Designing a minibinder for a trafficking protein particle complex subunit

A tyrosine stands in the middle of the binding site, on a helix it shares with a leucine and two histidines, with acidic residues farther along. The target is a trafficking protein particle complex subunit from core chlorophytes, and the 65-residue binder meets it with two helices. Structures and outcomes alike are computed rather than measured, each effect coming from a comparison of predicted interfaces.

Target sequence: MIVCAAVIGQQNNPLYLETFQQAGTGSEGALRFHYIVHCSLDAVEEKLLQPQKTPGEPSDAYLGLLYPTEDFRVYGYVSNTRMKFILVLDDVAPKDDEMRLIFKRFHAAFIDAVSNPFYTVNTPITSPSFDASIRTIMTTV

Starting binder: QSEKQPRERIFWQSAMELKKLPYSKKERARFGKKFEKFQFQFSLKELLRMSPKEIVERFVREVLN

Computed backbone of the complex, before any changes:
Amino acid sequence: MIVCAAVIGQQNNPLYLETFQQAGTGSEGALRFHYIVHCSLDAVEEKLLQPQKTPGEPSDAYLGLLYPTEDFRVYGYVSNTRMKFILVLDDVAPKDDEMRLIFKRFHAAFIDAVSNPFYTVNTPITSPSFDASIRTIMTTV
Amino acid sequence: QSEKQPRERIFWQSAMELKKLPYSKKERARFGKKFEKFQFQFSLKELLRMSPKEIVERFVREVLN
């Protein structure tokens, strides 16, 4: 199951980080996922340093599995604008095609949220409709 | 304004300070539960009086040593 989803800005600042599926813990459990996502950013940077193999072809936004922990698997996706999208799973992940679709929906919801003229660039995303969309996307897997 | 958002912001900032110290990625990954538990020993008011660097220095001194 997907237990955490995060959007990380270009300055490695969290714009959105929420937990799902009744993590079973109060505020203490929520900080655990903040640390997991923070640690995953090293793996994102390592994947971004890999050279593009085919000139002129768009680079793949989906990074795949960034790293497993004892209890979780962490997946990454980076937009052309260098926004980082992180998903934390507590179990066996879906196939890569399904993971790519989930990230595509996640990215589309982000675009909708930041296209709002009242949204201030590079600030936390507090839109209730964005949060509702993310919770729907992440809990239907 | 709930206490959740300020605690999460402080935790993220202090995790960034912890990353600056000469610990390996494997060591830092193992700190997570200890670092979380340590931070919850303080009220939000107490955390707001400390810098992220001070929080990490105390964590290293009081938990890791």

The binder's first helix places F11, A15 and L18 against that tyrosine, target Y35, and W12 against target I8, P14, H34, V37, H38 and L41. Its second helix spans the site from target E46 to S27. Edits always name binder residues. Each variant is made from and compared with the template, the best design so far, which is initially the starting binder.

E8→L/A15→G is predicted to be very harmful. In the template, E8 lies against target L31 and H34, and A15 against target Y35 and H38. Glycine removes a methyl group and tends to loosen helices, but either edit could be responsible. The variant cannot be placed reliably on the target, so its contacts are unknown.

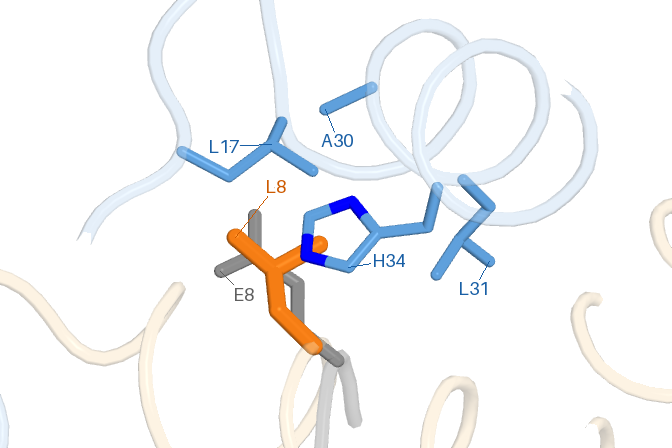
E8→L near target L17, A30, L31 and H34, with the old side chain gray, the new one orange and target residues blue. The close-ups each come from a single predicted structure, whose polar contacts are dashed; the description keeps to bonds found in a majority of the models.

With F11→M/A15→H, predicted binding is greatly reduced. The F11 ring rests among target L31, H34 and Y35. Methionine lacks that flat surface, and histidine needs much more room than alanine. Either could spoil the fit, though there is no dependable model of the new interface.

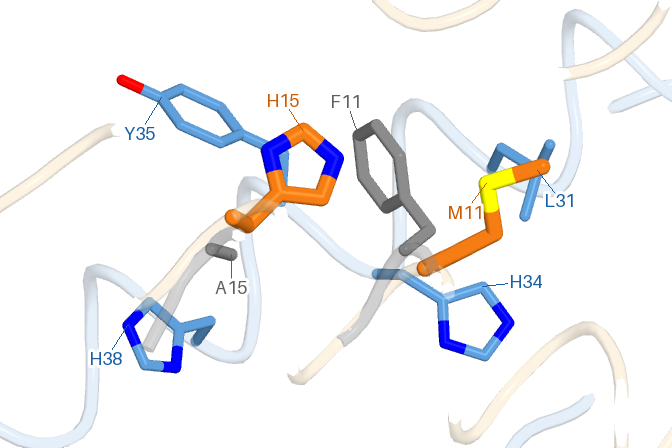
F11→M/A15→H beside target L31, H34, Y35 and H38.

F11→I alone is predicted to be severely damaging, and leaves the binder's position uncertain. Isoleucine is still hydrophobic, so the patch formed by target L31, H34 and Y35 seems to need something more specific, probably the reach and shape of the phenyl ring.

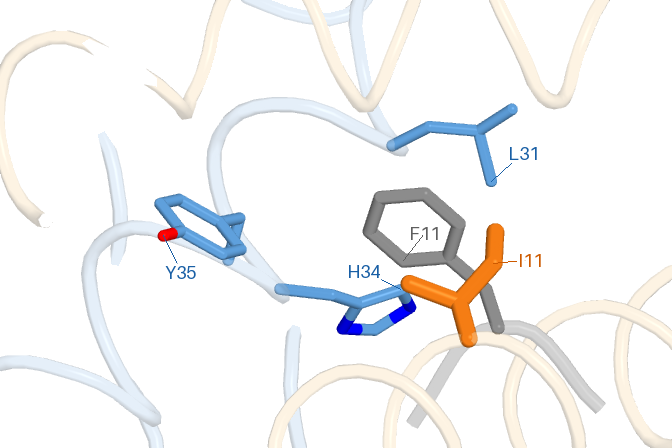
F11→I with target L31, H34 and Y35.

A15→S/K33→Q is expected to hurt badly. Glutamine removes a positive charge close to target R32, which should ease repulsion, while serine brings a hydroxyl to where alanine meets target Y35 and H38. That added polarity may be the cost, but the edits are not separated and the new contacts are unresolved.

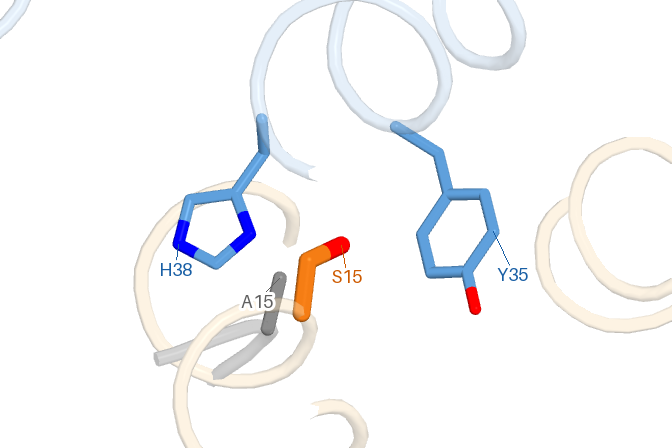
A15→S next to target Y35 and H38.

For R7→E, predicted binding is sharply reduced, with no trustworthy bound arrangement. R7 only grazes target L31, so its contacts do not explain the loss.

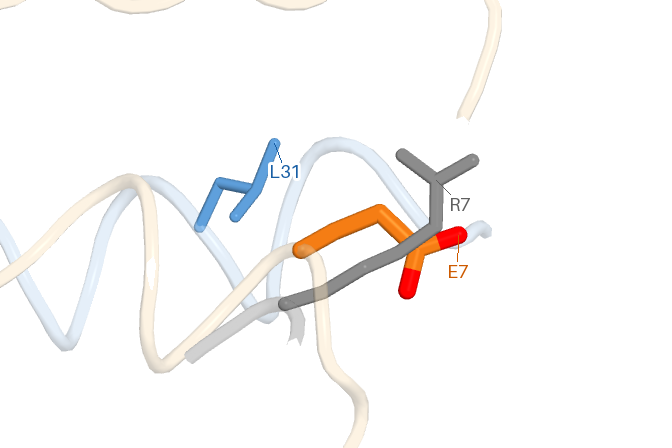
R7→E near target L31.

F31→Q/F40→N is predicted to be highly damaging. Binder F31 just brushes target Y35, whereas F40 covers target S27, E28 and L31. Replacing both rings with amides could weaken the interface or the binder's own fold, and the model is too uncertain to say which.

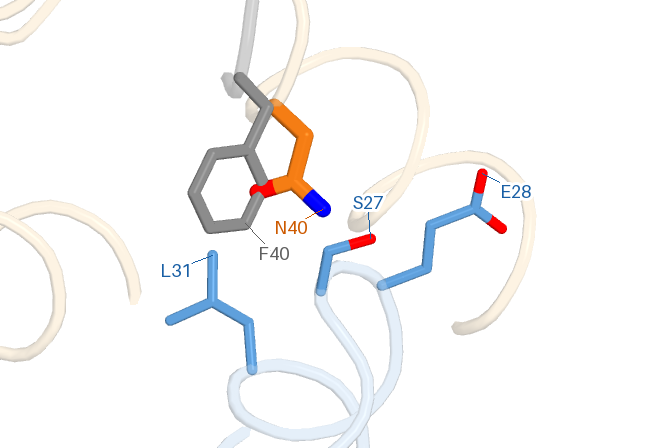
F40→N with target S27, E28 and L31.

The pair F11→Y/L18→M is expected to hurt considerably. Both original residues touch target Y35, and neither replacement can be located with confidence. There may be no room for a hydroxyl on the ring, or flexible methionine may fit less well than leucine.

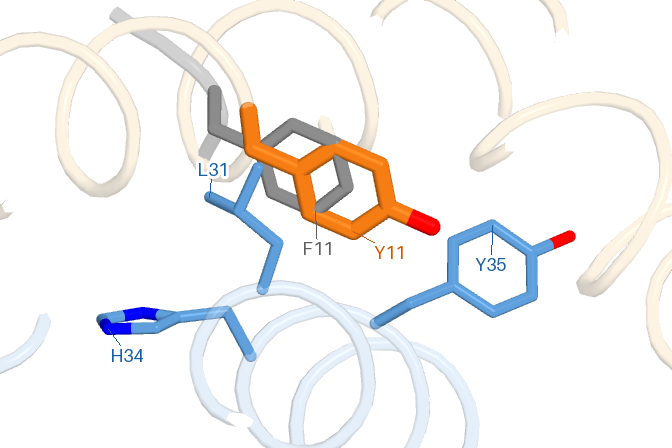
F11→Y among target L31, H34 and Y35.

Under L18→F/K25→A, predicted binding is much reduced. The first edit enlarges a side chain next to target Y35. The second removes a lysine that lies along target D42 and forms a salt bridge with E46. Without a reliable complex, crowding and lost charge pairing both remain plausible.

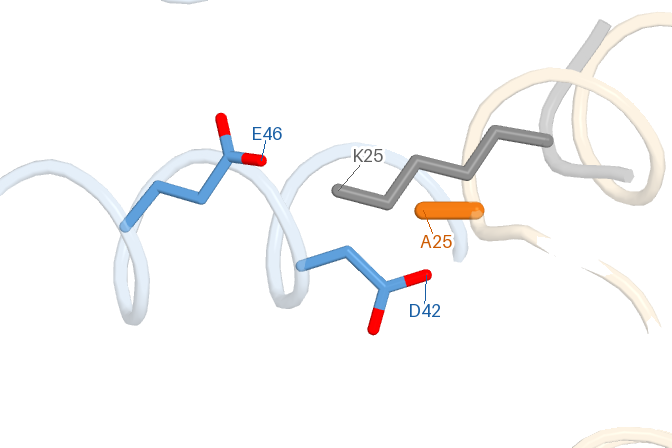
K25→A facing target D42 and E46.

E36→K/F40→N is predicted to be strongly harmful, and its placement is unresolved. Binder E36 contacts target E28, L31 and R32 and hydrogen-bonds to the backbone of G29. A lysine there might repel target R32, while asparagine gives up the hydrophobic surface of F40.

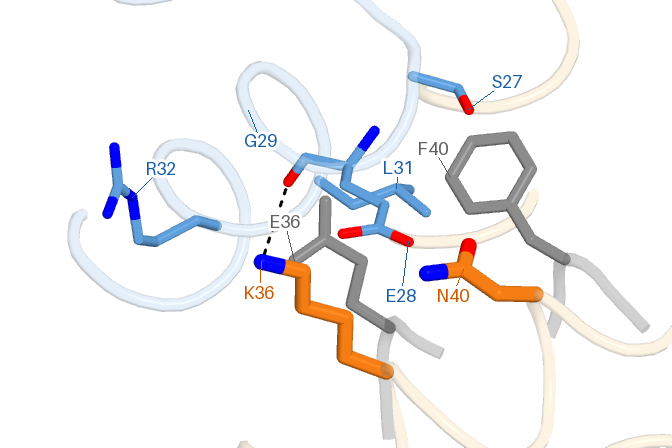
E36→K/F40→N beside target S27, E28, G29, L31 and R32.

Combining A15→G/F40→N is expected to hurt a great deal, again with no clear binding mode. Both edits remove nonpolar surface, one at target Y35 and H38 and the other around target L31. Neither is tried alone, so their shares are unknown.

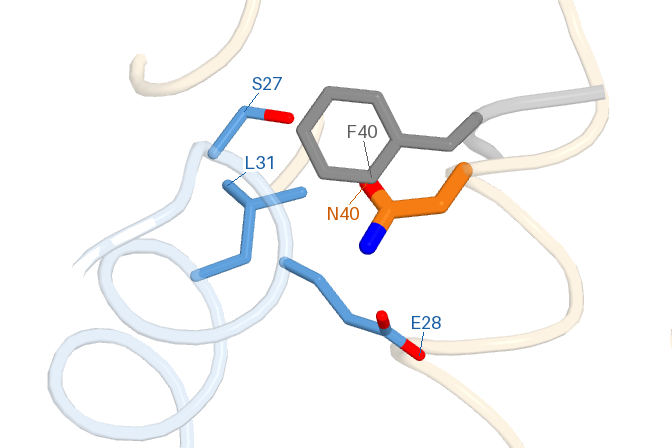
F40→N near target S27, E28 and L31.

K25→N is predicted to be very damaging. Its contacts cannot be read reliably, but short, neutral asparagine cannot replace the salt bridge to target E46. This single edit suggests that the acidic patch at target D42 and E46 favors a long, positive partner.

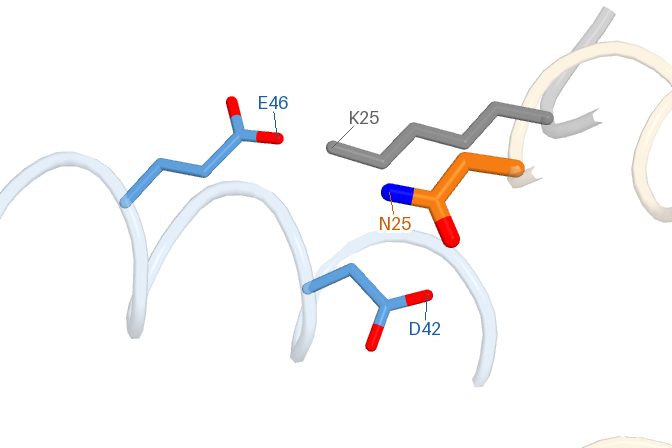
K25→N with target D42 and E46.

With R28→K, predicted binding is reduced and the docking is uncertain. Binder R28 forms a salt bridge with target D42 and a backbone hydrogen bond to target Y35. Lysine keeps the charge, so arginine's reach or its broad guanidinium group probably matters too.

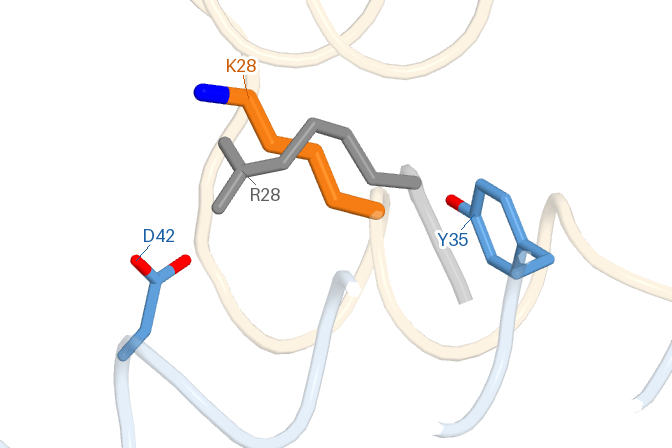
R28→K beside target Y35 and D42.

K4→R/M16→Y is predicted to be harmful. K4 makes only glancing contact with target E18, while M16 leans on target H38. A rigid ring may fit poorly beside that histidine, but the paired edits and a doubtful model leave this open. The starting binder remains the template.

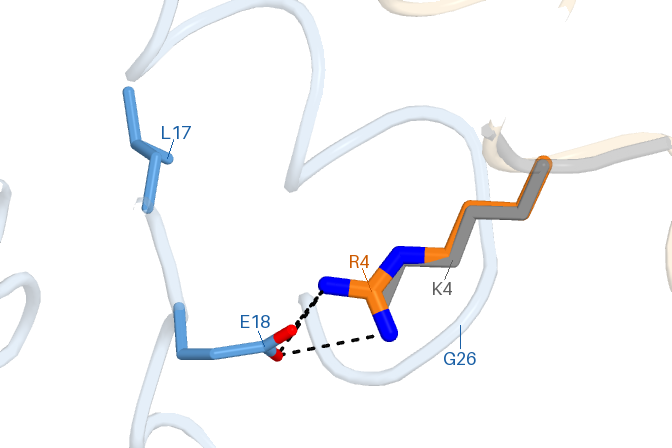
K4→R near target L17, E18 and G26.

M16→T is predicted to be highly advantageous. Where methionine simply rests against target H38, threonine hydrogen-bonds to it through both backbone and side chain. A short hydroxyl-bearing residue seems well matched to the imidazole nitrogens, which can donate or accept hydrogen bonds. Although binder K25 loses its packing against target D42, this variant becomes the template.

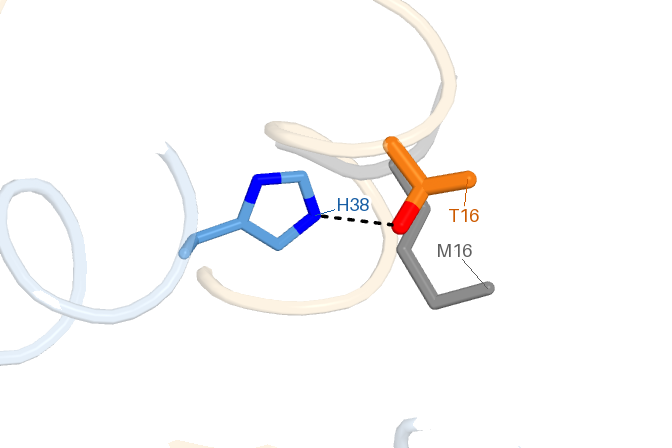
M16→T with target H38.

A29→R/F40→L is expected to help. A29 scarcely reaches target Y35, whereas arginine extends to target C39 and Y67. Leucine keeps the hydrophobic contact with target L31 but gives up S27 and E28, and binder K25 again lies against target D42. The arginine's added reach may explain the gain, though neither edit is isolated. Both are carried forward.

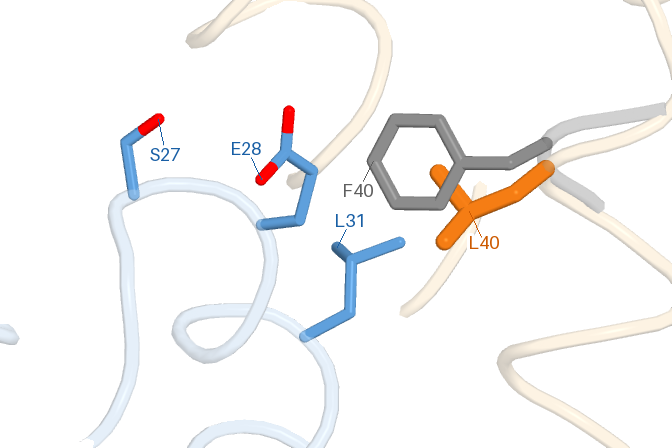
F40→L beside target S27, E28 and L31.

After E8→Y, predicted binding is essentially unchanged. In this template E8 touches target H34. Tyrosine adds target A30 and L31, but binder W12 loses its own contact with H34, so gains and losses may cancel. The edit is not kept.

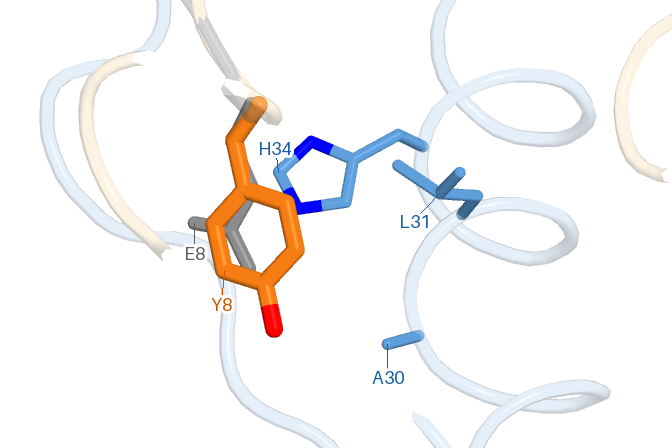
E8→Y with target A30, L31 and H34.

E36→A/Q39→Y is predicted to be helpful. Binder E36 contacts target L31 and R32, and alanine retains only R32. The new tyrosine takes up L31, from a position where glutamine has no consistent partner. Binder K37 also gains target E28 and binder L40 gains target S27, while binder K19 loses a contact with target H38. Trimming an acid near target E28 and adding a ring against L31 may together seat the second helix better. Both edits join the template.

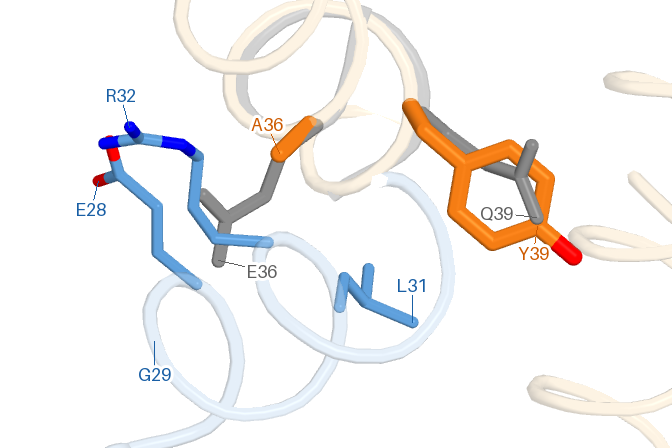
E36→A/Q39→Y near target E28, G29, L31 and R32.

A15→L/A36→D is expected to hurt severely. Leucine still meets target Y35 and H38, but binder L18 loses Y35, perhaps because the larger side chain holds the helix away. Aspartate trades alanine's packing against target R32 for faint contacts, and binder K37 loses target E28. Repulsion between the aspartate and E28 could contribute. Neither edit is kept.

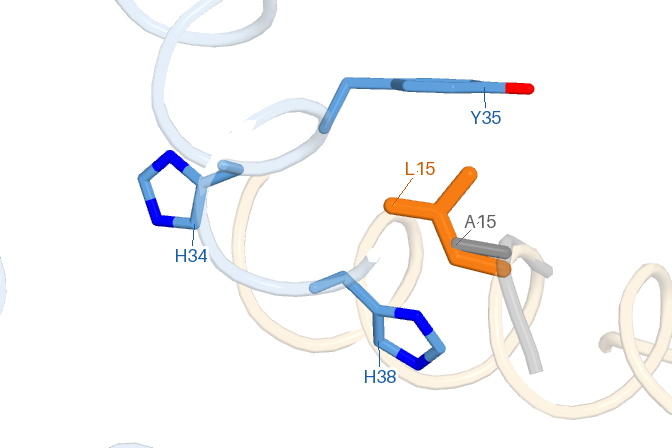
A15→L among target H34, Y35 and H38.

R28→H/K37→N is predicted to be damaging. Histidine preserves the backbone hydrogen bond to target Y35 but loses the salt bridge with D42. Asparagine hardly reaches target E28, and binder R29 loses target C39. Both edits take a long positive side chain away from a target acid, which probably accounts for the decline. The template is unchanged.

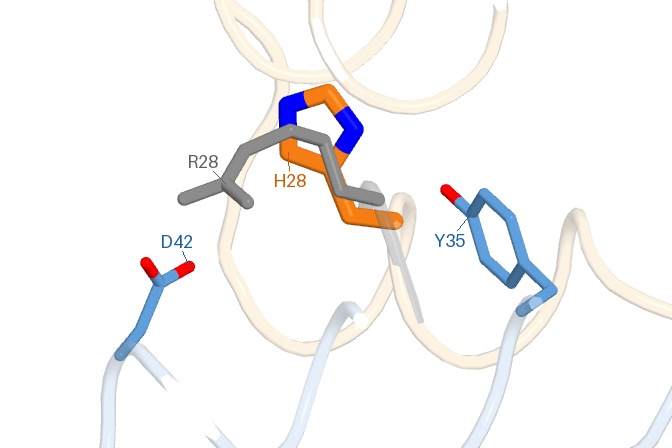
R28→H with target Y35 and D42.

The best design overall carries M16→T/A29→R/E36→A/Q39→Y/F40→L. Its predicted binding is greatly improved over the start, and its interface is modelled with confidence.

Final binder: QSEKQPRERIFWQSATELKKLPYSKKERRRFGKKFAKFYLQFSLKELLRMSPKEIVERFVREVLN

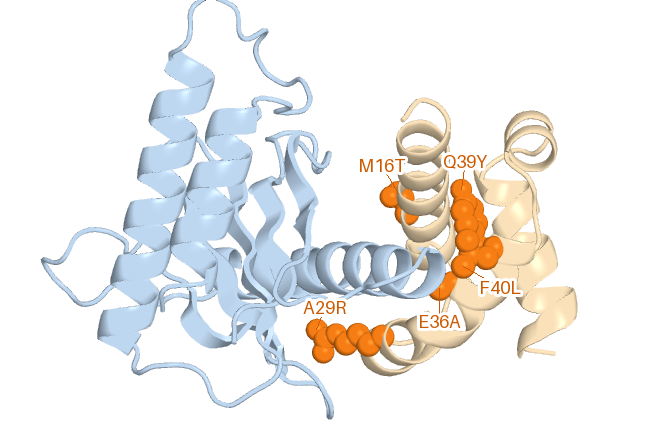
The whole final complex, with the target pale blue, the binder pale orange and side chains that differ from the start as orange spheres.

The predictions favor a hydrophobic collar around target Y35, formed by binder F11, A15, L18 and F35. Position 11 prefers phenylalanine to isoleucine, and alanine is the safest choice at 15, although its replacements all come with a second edit. Binder W12 covers a broad neighboring patch and hydrogen-bonds to the backbone of target N12, but like F35 it is never varied. The clearest single gain is threonine at 16, a small hydrogen-bonding partner for target H38.

At the acidic end, the predictions favor long positive side chains: binder K19 and R28 for target D42, and binder K25 for target E46, with binder R29 reaching target C39 and Y67. At the other end, on the evidence of paired edits, they favor alanine at 36, lysine at 37 beside target E28, and tyrosine at 39 and leucine at 40 over target L31. They argue against reversing the charge at binder position 7 and against shortening or neutralizing 25 or 28. Less directly, they also argue against glycine, polarity or bulk at 15, charge at 36, and a small polar residue at 40.